The target was a PIN domain-containing protein from Capnocytophaga, and the binder was a nanobody of 113 residues.

Target sequence: MRYLLDTNIILILFQGREKEIRKEIAEILENEKNKFFASIISLNEIIQLYRKKKIKGIDYDRYDTPLKFLKSIITQLPLITYLPFEEKHSLKVATLNFVPKHKDPNDLAIIAHAMSKKMTIISTDDLFPAYQKQGAKVIHNKR

Starting nanobody: QVQLVESGGGLVQPGRSLRLSCAASGYTVSGKFVAWYRQAPGKQRELVASIIGEFRINYADSVKGRFTISRDNGKNTVYLQMNSLKPEDTAVYYCNVWFGGVWGQGTQVTVSS

Predicted structure:
Amino acid sequence: MRYLLDTNIILILFQGREKEIRKEIAEILENEKNKFFASIISLNEIIQLYRKKKIKGIDYDRYDTPLKFLKSIITQLPLITYLPFEEKHSLKVATLNFVPKHKDPNDLAIIAHAMSKKMTIISTDDLFPAYQKQGAKVIHNKR
Amino acid sequence: QVQLVESGGGLVQPGRSLRLSCAASGYTVSGKFVAWYRQAPGKQRELVASIIGEFRINYADSVKGRFTISRDNGKNTVYLQMNSLKPEDTAVYYCNVWFGGVWGQGTQVTVSS
């Protein structure tokens, strides 16, 4: 099976916060037959979070630039393949409507990217399951 | 809880060999992802070798042909056989897993004349 990981899942894995992952999802992540992907948009989101100092529990003295931090994530999570975001993925975004209370354009782009690649999204975001009515496949890590 | 304990490091002369061990608890290494990383002073941690399943083995270019990753599922242990050691291999070596973003102390390898 092919799974697309949202930005917060990537950070959970990088930081070793395994207790925040539900057992059913941990079994998916530990199955060597599964392949894991992320949108390149998630790397941009991580940079934004780093610059706003919103990533709890990281050592900003060790990771003293956004570039150093991002390279560490890529190096330390080698099972994640990062997918380029292309014109066809933007066209897919244009077919989607935000669900109520959801306004994050990066989340919509990540959802469209997963749908265009026919991948199941693993996400912590409570609003992502509502996109299943628009054809998304979502496994929700409800925390 | 996943716990990983690295051992087998030491001081050796160039051209010699060492075998590092990564003993795992709370994580079954059979069929799953395990990787070796190293960090030299003043440098970022880098991937050295990884294994998942029987056939998905990867090596950094700098160690290819000299290092071999393997596992013993009965002992729940992953190994790094390091041959033809060079001074540039001097580093603290760590093993890690998919969920193992928390790093242990590692094992020191020093290659010096």

The site combined a hydrophobic patch, including target L13, L29, F36 and L77 through I80, with acidic neighbors E18, E30 and E32. At the start, the nanobody's CDR3 lay against the patch, CDR1 and CDR2 reached E30 and E32, and its framework rested on target T75, Q76 and P78.

All structures and outcomes here were computed, and none came from a binding experiment. Each step edited the baseline, meaning the best nanobody so far. Numbering is sequential along each chain and follows no antibody scheme.

## Step 1: F99S

Binder F99, in CDR3, packed against target L13, E18, A26, L29 and E30. Changing it to serine was predicted to be severely damaging. No reliable pose emerged, probably because a small polar side chain could not cover the leucines as the ring had.

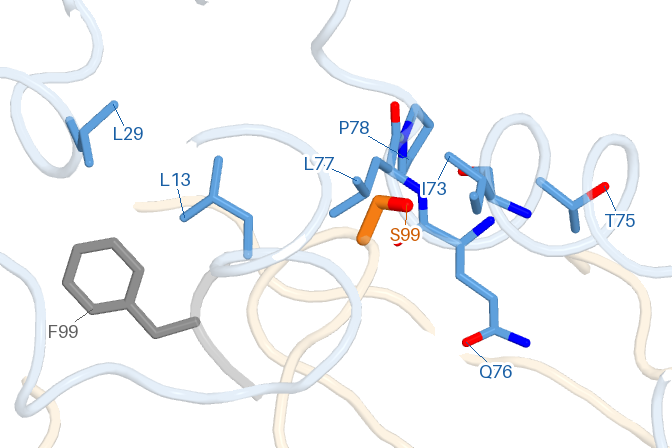
F99S laid onto the baseline pose near target L13, L29 and L77, with the old side chain gray, the new one orange and target residues blue. These views use one predicted model apiece and draw its polar contacts as dashes; the discussion ignores those that don't recur across predictions.

## Step 2: F99Y and G101K

The same phenylalanine became tyrosine, while binder G101, which grazed target F14, Q15 and G16, became lysine. The modelled interface deteriorated sharply, and the nanobody could not be placed with confidence. A buried hydroxyl or a crowded lysine could have been responsible, but the pair did not separate them.

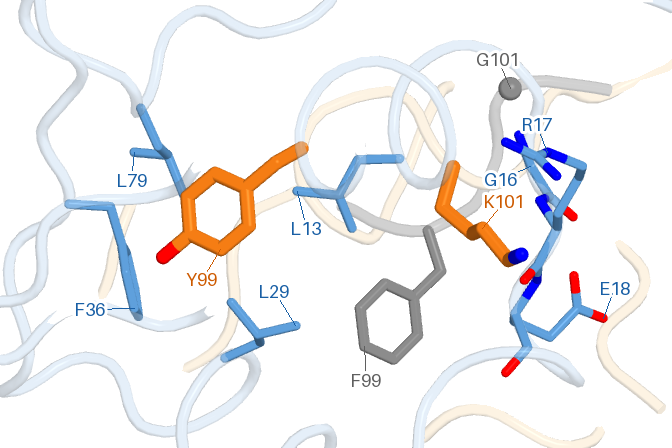
F99Y and G101K laid onto the baseline pose near target L13, G16, E18 and L29.

## Step 3: I52L and V102Y

Binder I52, in CDR2, lay against target E32, whereas V102, in CDR3, had no consistent partner. Replacing them with leucine and tyrosine was predicted to be advantageous, and this became the baseline.

L52 kept E32 and also reached target L79, while Y102 hydrogen-bonded to target E18. Framework Y37 gained a hydrogen bond to the target's T75 backbone. Either the differently branched side chain or the new hydroxyl may have helped.

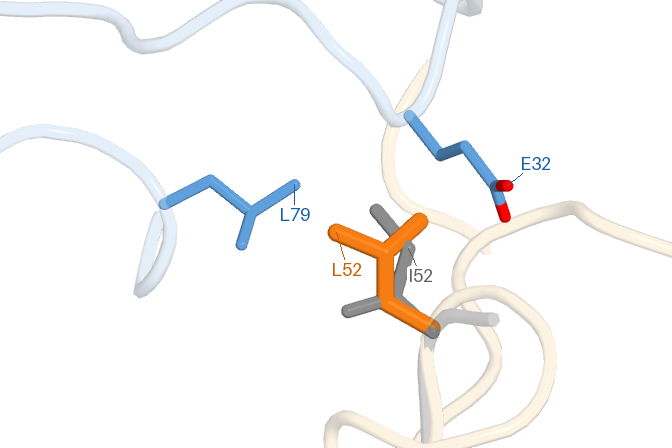
I52L with target E32 and L79.

## Step 4: Y27S and G100N

Binder Y27, in CDR1, only brushed target E30, and G100, in CDR3, only brushed target G16 and E18. With serine and asparagine in their places, the design was inferior by the score and was set aside.

S27 had no lasting contact, and N100 merely grazed G16. The binder's F33 backbone gained a hydrogen bond to E30, but Y102 lost its bond to E18 and Y37 lost its hold on target T75. The cost may therefore have come indirectly, from either edit.

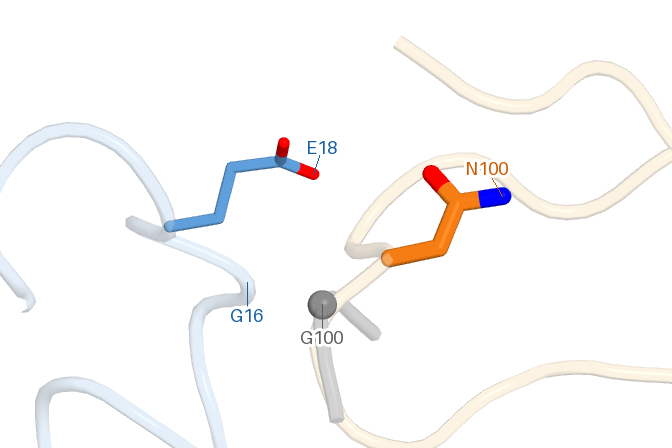
G100N with target G16 and E18.

## Step 5: F33R

Binder F33, in CDR1, rested on target P78 and L79. Arginine here was predicted to destabilize the complex greatly. No dependable pose was found, plausibly because a charged group was a poor partner for proline and leucine.

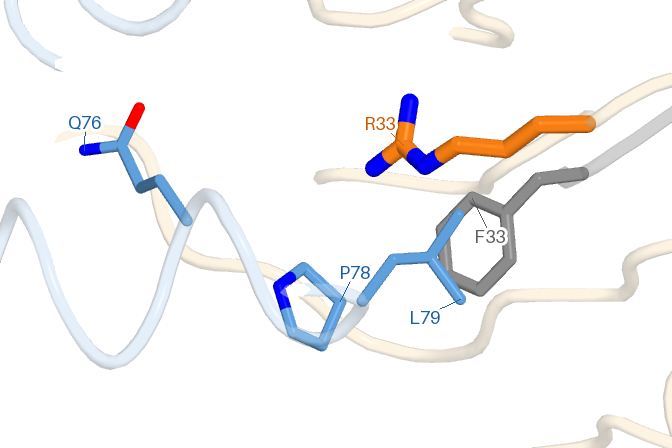
F33R with target Q76, P78 and L79.

## Step 6: Y102R

Binder Y102 hydrogen-bonded to target E18. Exchanging it for arginine brought a predicted gain, and the edit was carried forward.

R102 formed a salt bridge with E18 and a hydrogen bond to the target's G16 backbone. Charge pairing may have outweighed the changes elsewhere: binder K32 stopped packing on target E30, Y37 lost its bond to target T75, and binder R56 came near the similarly charged target K35.

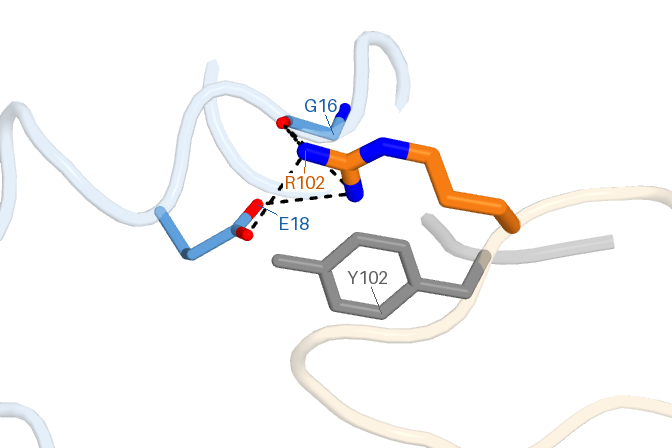
Y102R with target G16 and E18.

## Step 7: K32G and L52K

Binder K32, in CDR1, now barely reached target E32, on which binder L52 packed. Glycine at 32 and lysine at 52 together produced a large predicted loss, with no trustworthy pose. Offering a lysine near the glutamate did not suffice, though the harm could have come from either a looser CDR1 or the missing leucine.

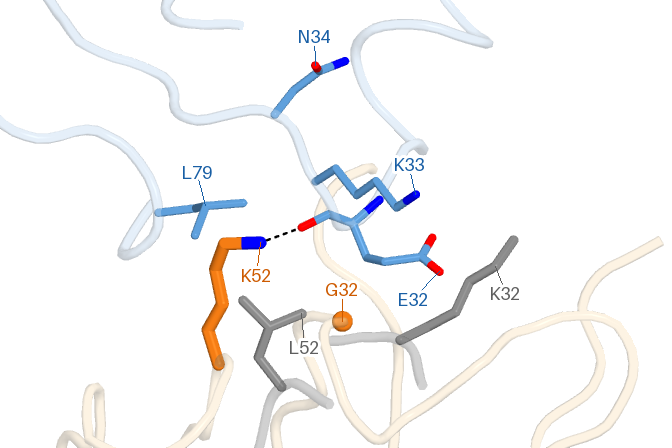
L52K and K32G with target E32, K33, N34 and L79.

## Step 8: F33M

Methionine replaced the binder's F33 ring over target P78 and L79. The variant was far inferior by the score.

M33 still touched both residues, and framework Y37 and L47 even gained contacts with target Q76 and P78. However, binder F99 left target E30, and R102 lost its bonds to target G16 and E18. A flexible chain may have positioned the nanobody less well than a flat, rigid ring.

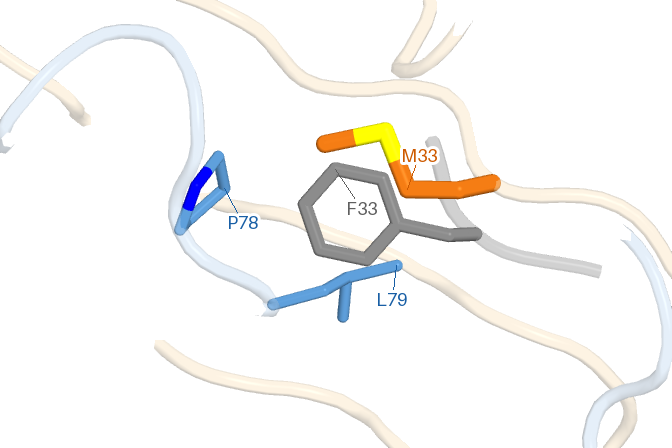
F33M with target P78 and L79.

## Step 9: W98E and F99S

Binder W98, in CDR3, packed against target L13, F36, L77, L79 and I80 and hydrogen-bonded to the L29 backbone. Beside it, F99 covered target L13, E18, I21, A26, L29 and E30. Changing them to glutamate and serine was predicted to be highly damaging.

The nanobody adopted a different pose, in which both new residues just grazed target T75. Without the two rings, CDR3 apparently had little to hold it on the hydrophobic patch.

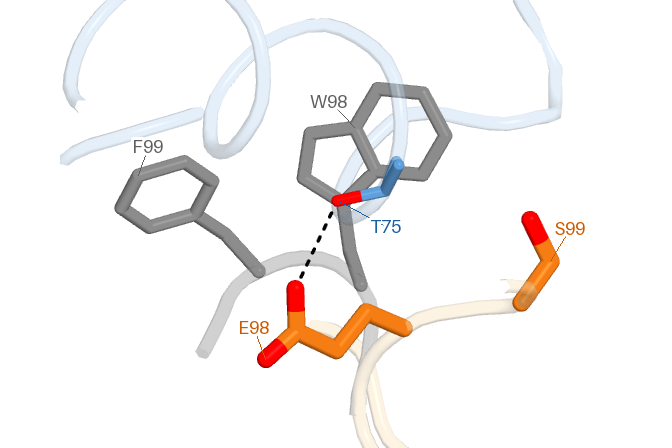
W98E and F99S near target T75, with the old binder laid onto the new pose.

## Step 10: F33L and R56Q

Binder F33, on target P78 and L79, became leucine, and R56, in CDR2 near the positive target K35, became glutamine. The modelled interface deteriorated greatly.

Q56 removed the like-charge pairing and hydrogen-bonded to the target's E32 backbone, and binder K32 regained its salt bridge to target E30. Yet L33 held only L79, and binder F99 lost target A26 and E30. The added polar contacts seemingly could not offset the poorer packing, although neither edit was isolated here.

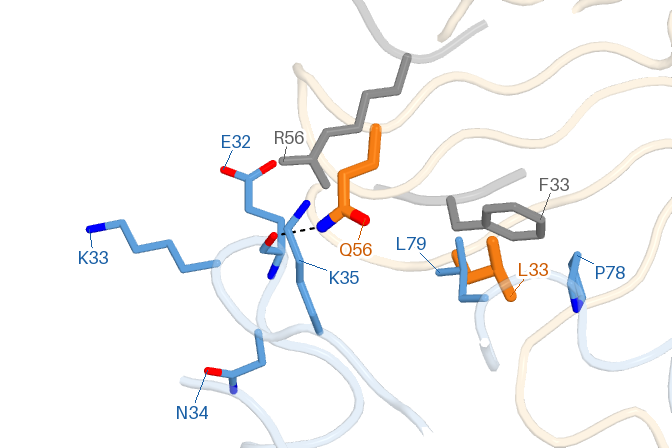
R56Q and F33L with target E32, K35, P78 and L79.

## Step 11: F99G

Glycine removed the side chain of binder F99, which had spanned target L13, E18, I21, A26, L29 and E30. The predicted loss was large, and no convincing pose remained. As with serine, the likely cause was leaving nonpolar target surface uncovered.

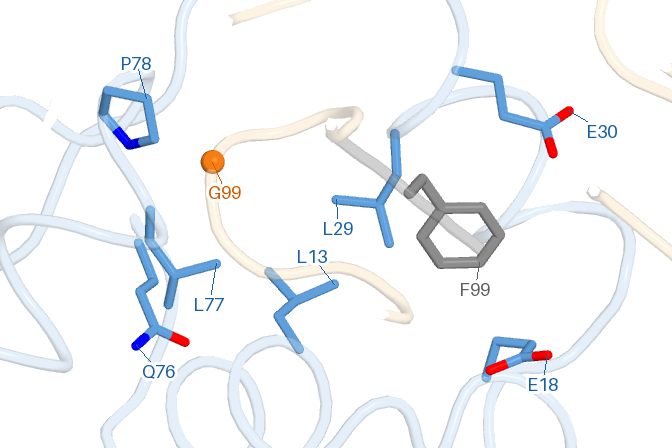
F99G laid onto the baseline pose near target L13, E18, L29 and E30.

## Step 12: W98D

Binder W98, set among target L13, F36, L77, L79 and I80, was changed alone to aspartate. This was predicted to destabilize the complex severely, and the nanobody had no clear placement. A short carboxylate could presumably neither fill the hydrophobic space nor donate the indole's hydrogen bond to the target's L29 backbone.

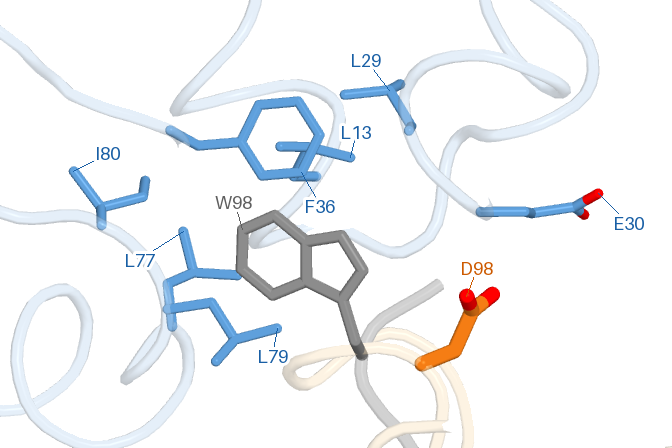
W98D laid onto the baseline pose near target L13, L29, F36 and I80.

## Step 13: W98E

Glutamate, one methylene longer, took the place of binder W98 in the same hydrophobic cluster, this time with F99 intact. The design was far inferior by the score and again lacked a reliable pose. The extra reach probably did nothing to ease the cost of burying a charge.

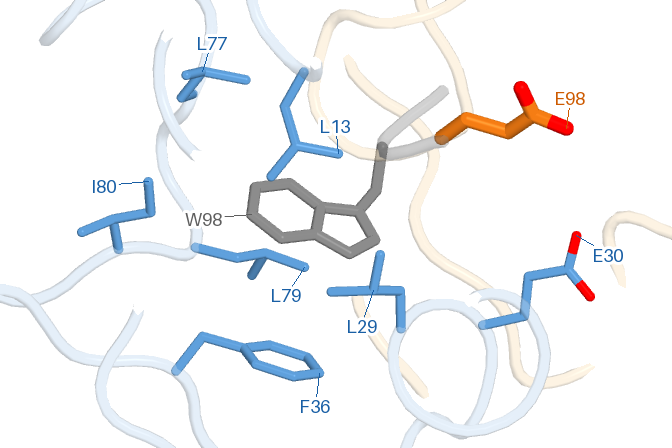
W98E laid onto the baseline pose near target L29, F36, L77 and L79.

## Step 14: K32N

Binder K32, in only slight contact with target E32, became asparagine. A heavy predicted loss followed, with no credible pose. So light a contact did not explain the result, although the lysine's charge may have complemented target E30 and E32 at a distance.

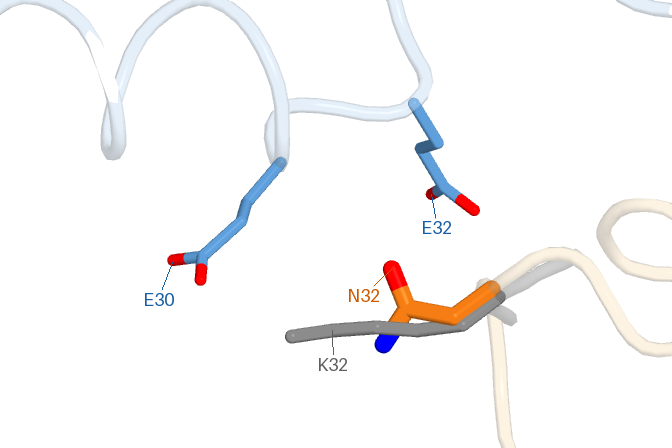
K32N laid onto the baseline pose near target E30 and E32.

## Step 15: R102S

Binder R102 held a salt bridge with target E18 and a hydrogen bond to the target's G16 backbone. On shortening it to serine, the modelled interface improved, and this became the baseline.

S102 made no steady contact, and the pose shifted. Binder Y27 and the F33 backbone now hydrogen-bonded to target E30, and K32 packed against it, while framework Q44 let go of target K68 and S72. Arginine had outscored tyrosine, but its tether may have kept the nanobody from settling into a better position around E30.

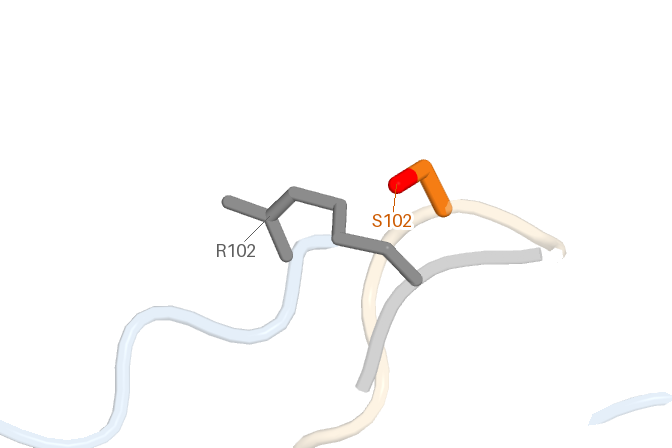
R102S, with the old binder laid onto the new pose and no target residue close enough to draw.

## Step 16: Y27G

Binder Y27, now hydrogen-bonded to target E30, was reduced to glycine. The edit was predicted to be very damaging.

G27 had no persistent contact. Binder K32, W98 and the F33 backbone also lost E30, although F99 gained it. The tyrosine may have organized CDR1 around this glutamate, which would also fit the earlier loss with serine at this position.

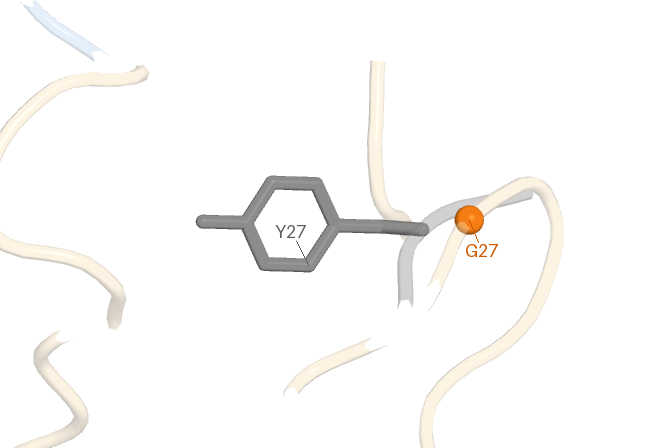
Y27G, with the old binder laid onto the new pose and no target residue close enough to draw.

## Step 17: F33L

Binder F33 packed on target P78 and L79, and its backbone bonded to target E30. Leucine, introduced alone this time, was predicted to destabilize the complex substantially.

L33 retained only L79. Binder Y27 and L52 lost E30, and F99 lost target I21. Together with methionine and arginine, this suggested that the position needed the ring's shape as well as its hydrophobicity.

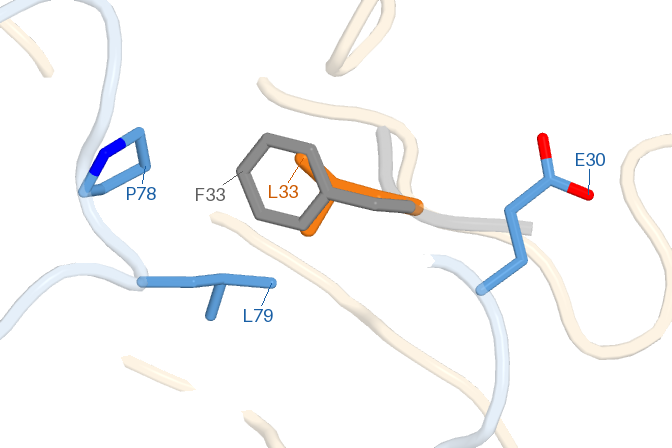
F33L with target E30, P78 and L79.

## Step 18: Y27F and G31P

Phenylalanine removed the hydroxyl from binder Y27, the hydrogen-bond partner of target E30, and proline replaced G31, which skimmed the same glutamate in CDR1. The pair gave a large predicted loss.

F27 had no stable contact, P31 still only skimmed E30, and binder W98 no longer packed on it. The missing hydroxyl, a backbone constrained by proline, or both could have been the cause.

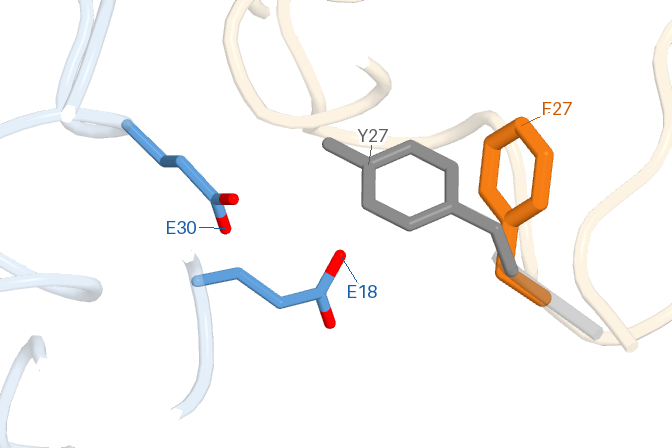
Y27F with target E18 and E30.

## The resulting design

The best design was the one from step 15, which differed from the start by I52L and V102S. It was far superior to the start by the score, and its predicted interface was moderately confident.

Final nanobody: QVQLVESGGGLVQPGRSLRLSCAASGYTVSGKFVAWYRQAPGKQRELVASILGEFRINYADSVKGRFTISRDNGKNTVYLQMNSLKPEDTAVYYCNVWFGGSWGQGTQVTVSS

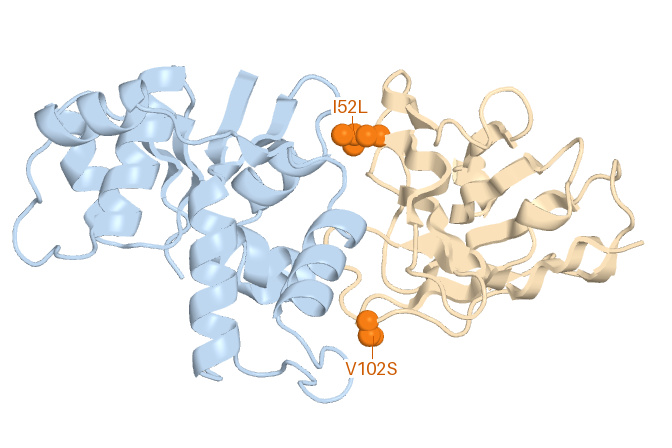
The whole final complex, with the target pale blue, the binder pale orange and the side chains that differ from the start as orange spheres.

## What the target wanted

The predictions favored three aromatic anchors on the binder. W98 filled the patch formed by target L13, L29, F36, L77, L79 and I80, F99 covered target L13, I21 and L29 beside it, and F33 lay over target P78 and L79. Framework Y37, L47 and W103 extended the interface across target T75, Q76 and P78.

At the acidic rim, the predictions favored tyrosine at binder position 27, bonding to target E30, and lysine at 32. Leucine at 52 packed along target E30 to E32, though its benefit was never isolated. At 102, serine was preferred to arginine, despite the salt bridge that arginine offered.

The edits to avoid, by these predictions, were acids at 98, small residues at 99, arginine or aliphatic substitutes at 33, and removal of the Y27 or K32 side chain. Added polar contacts did not make up for losing an aromatic anchor.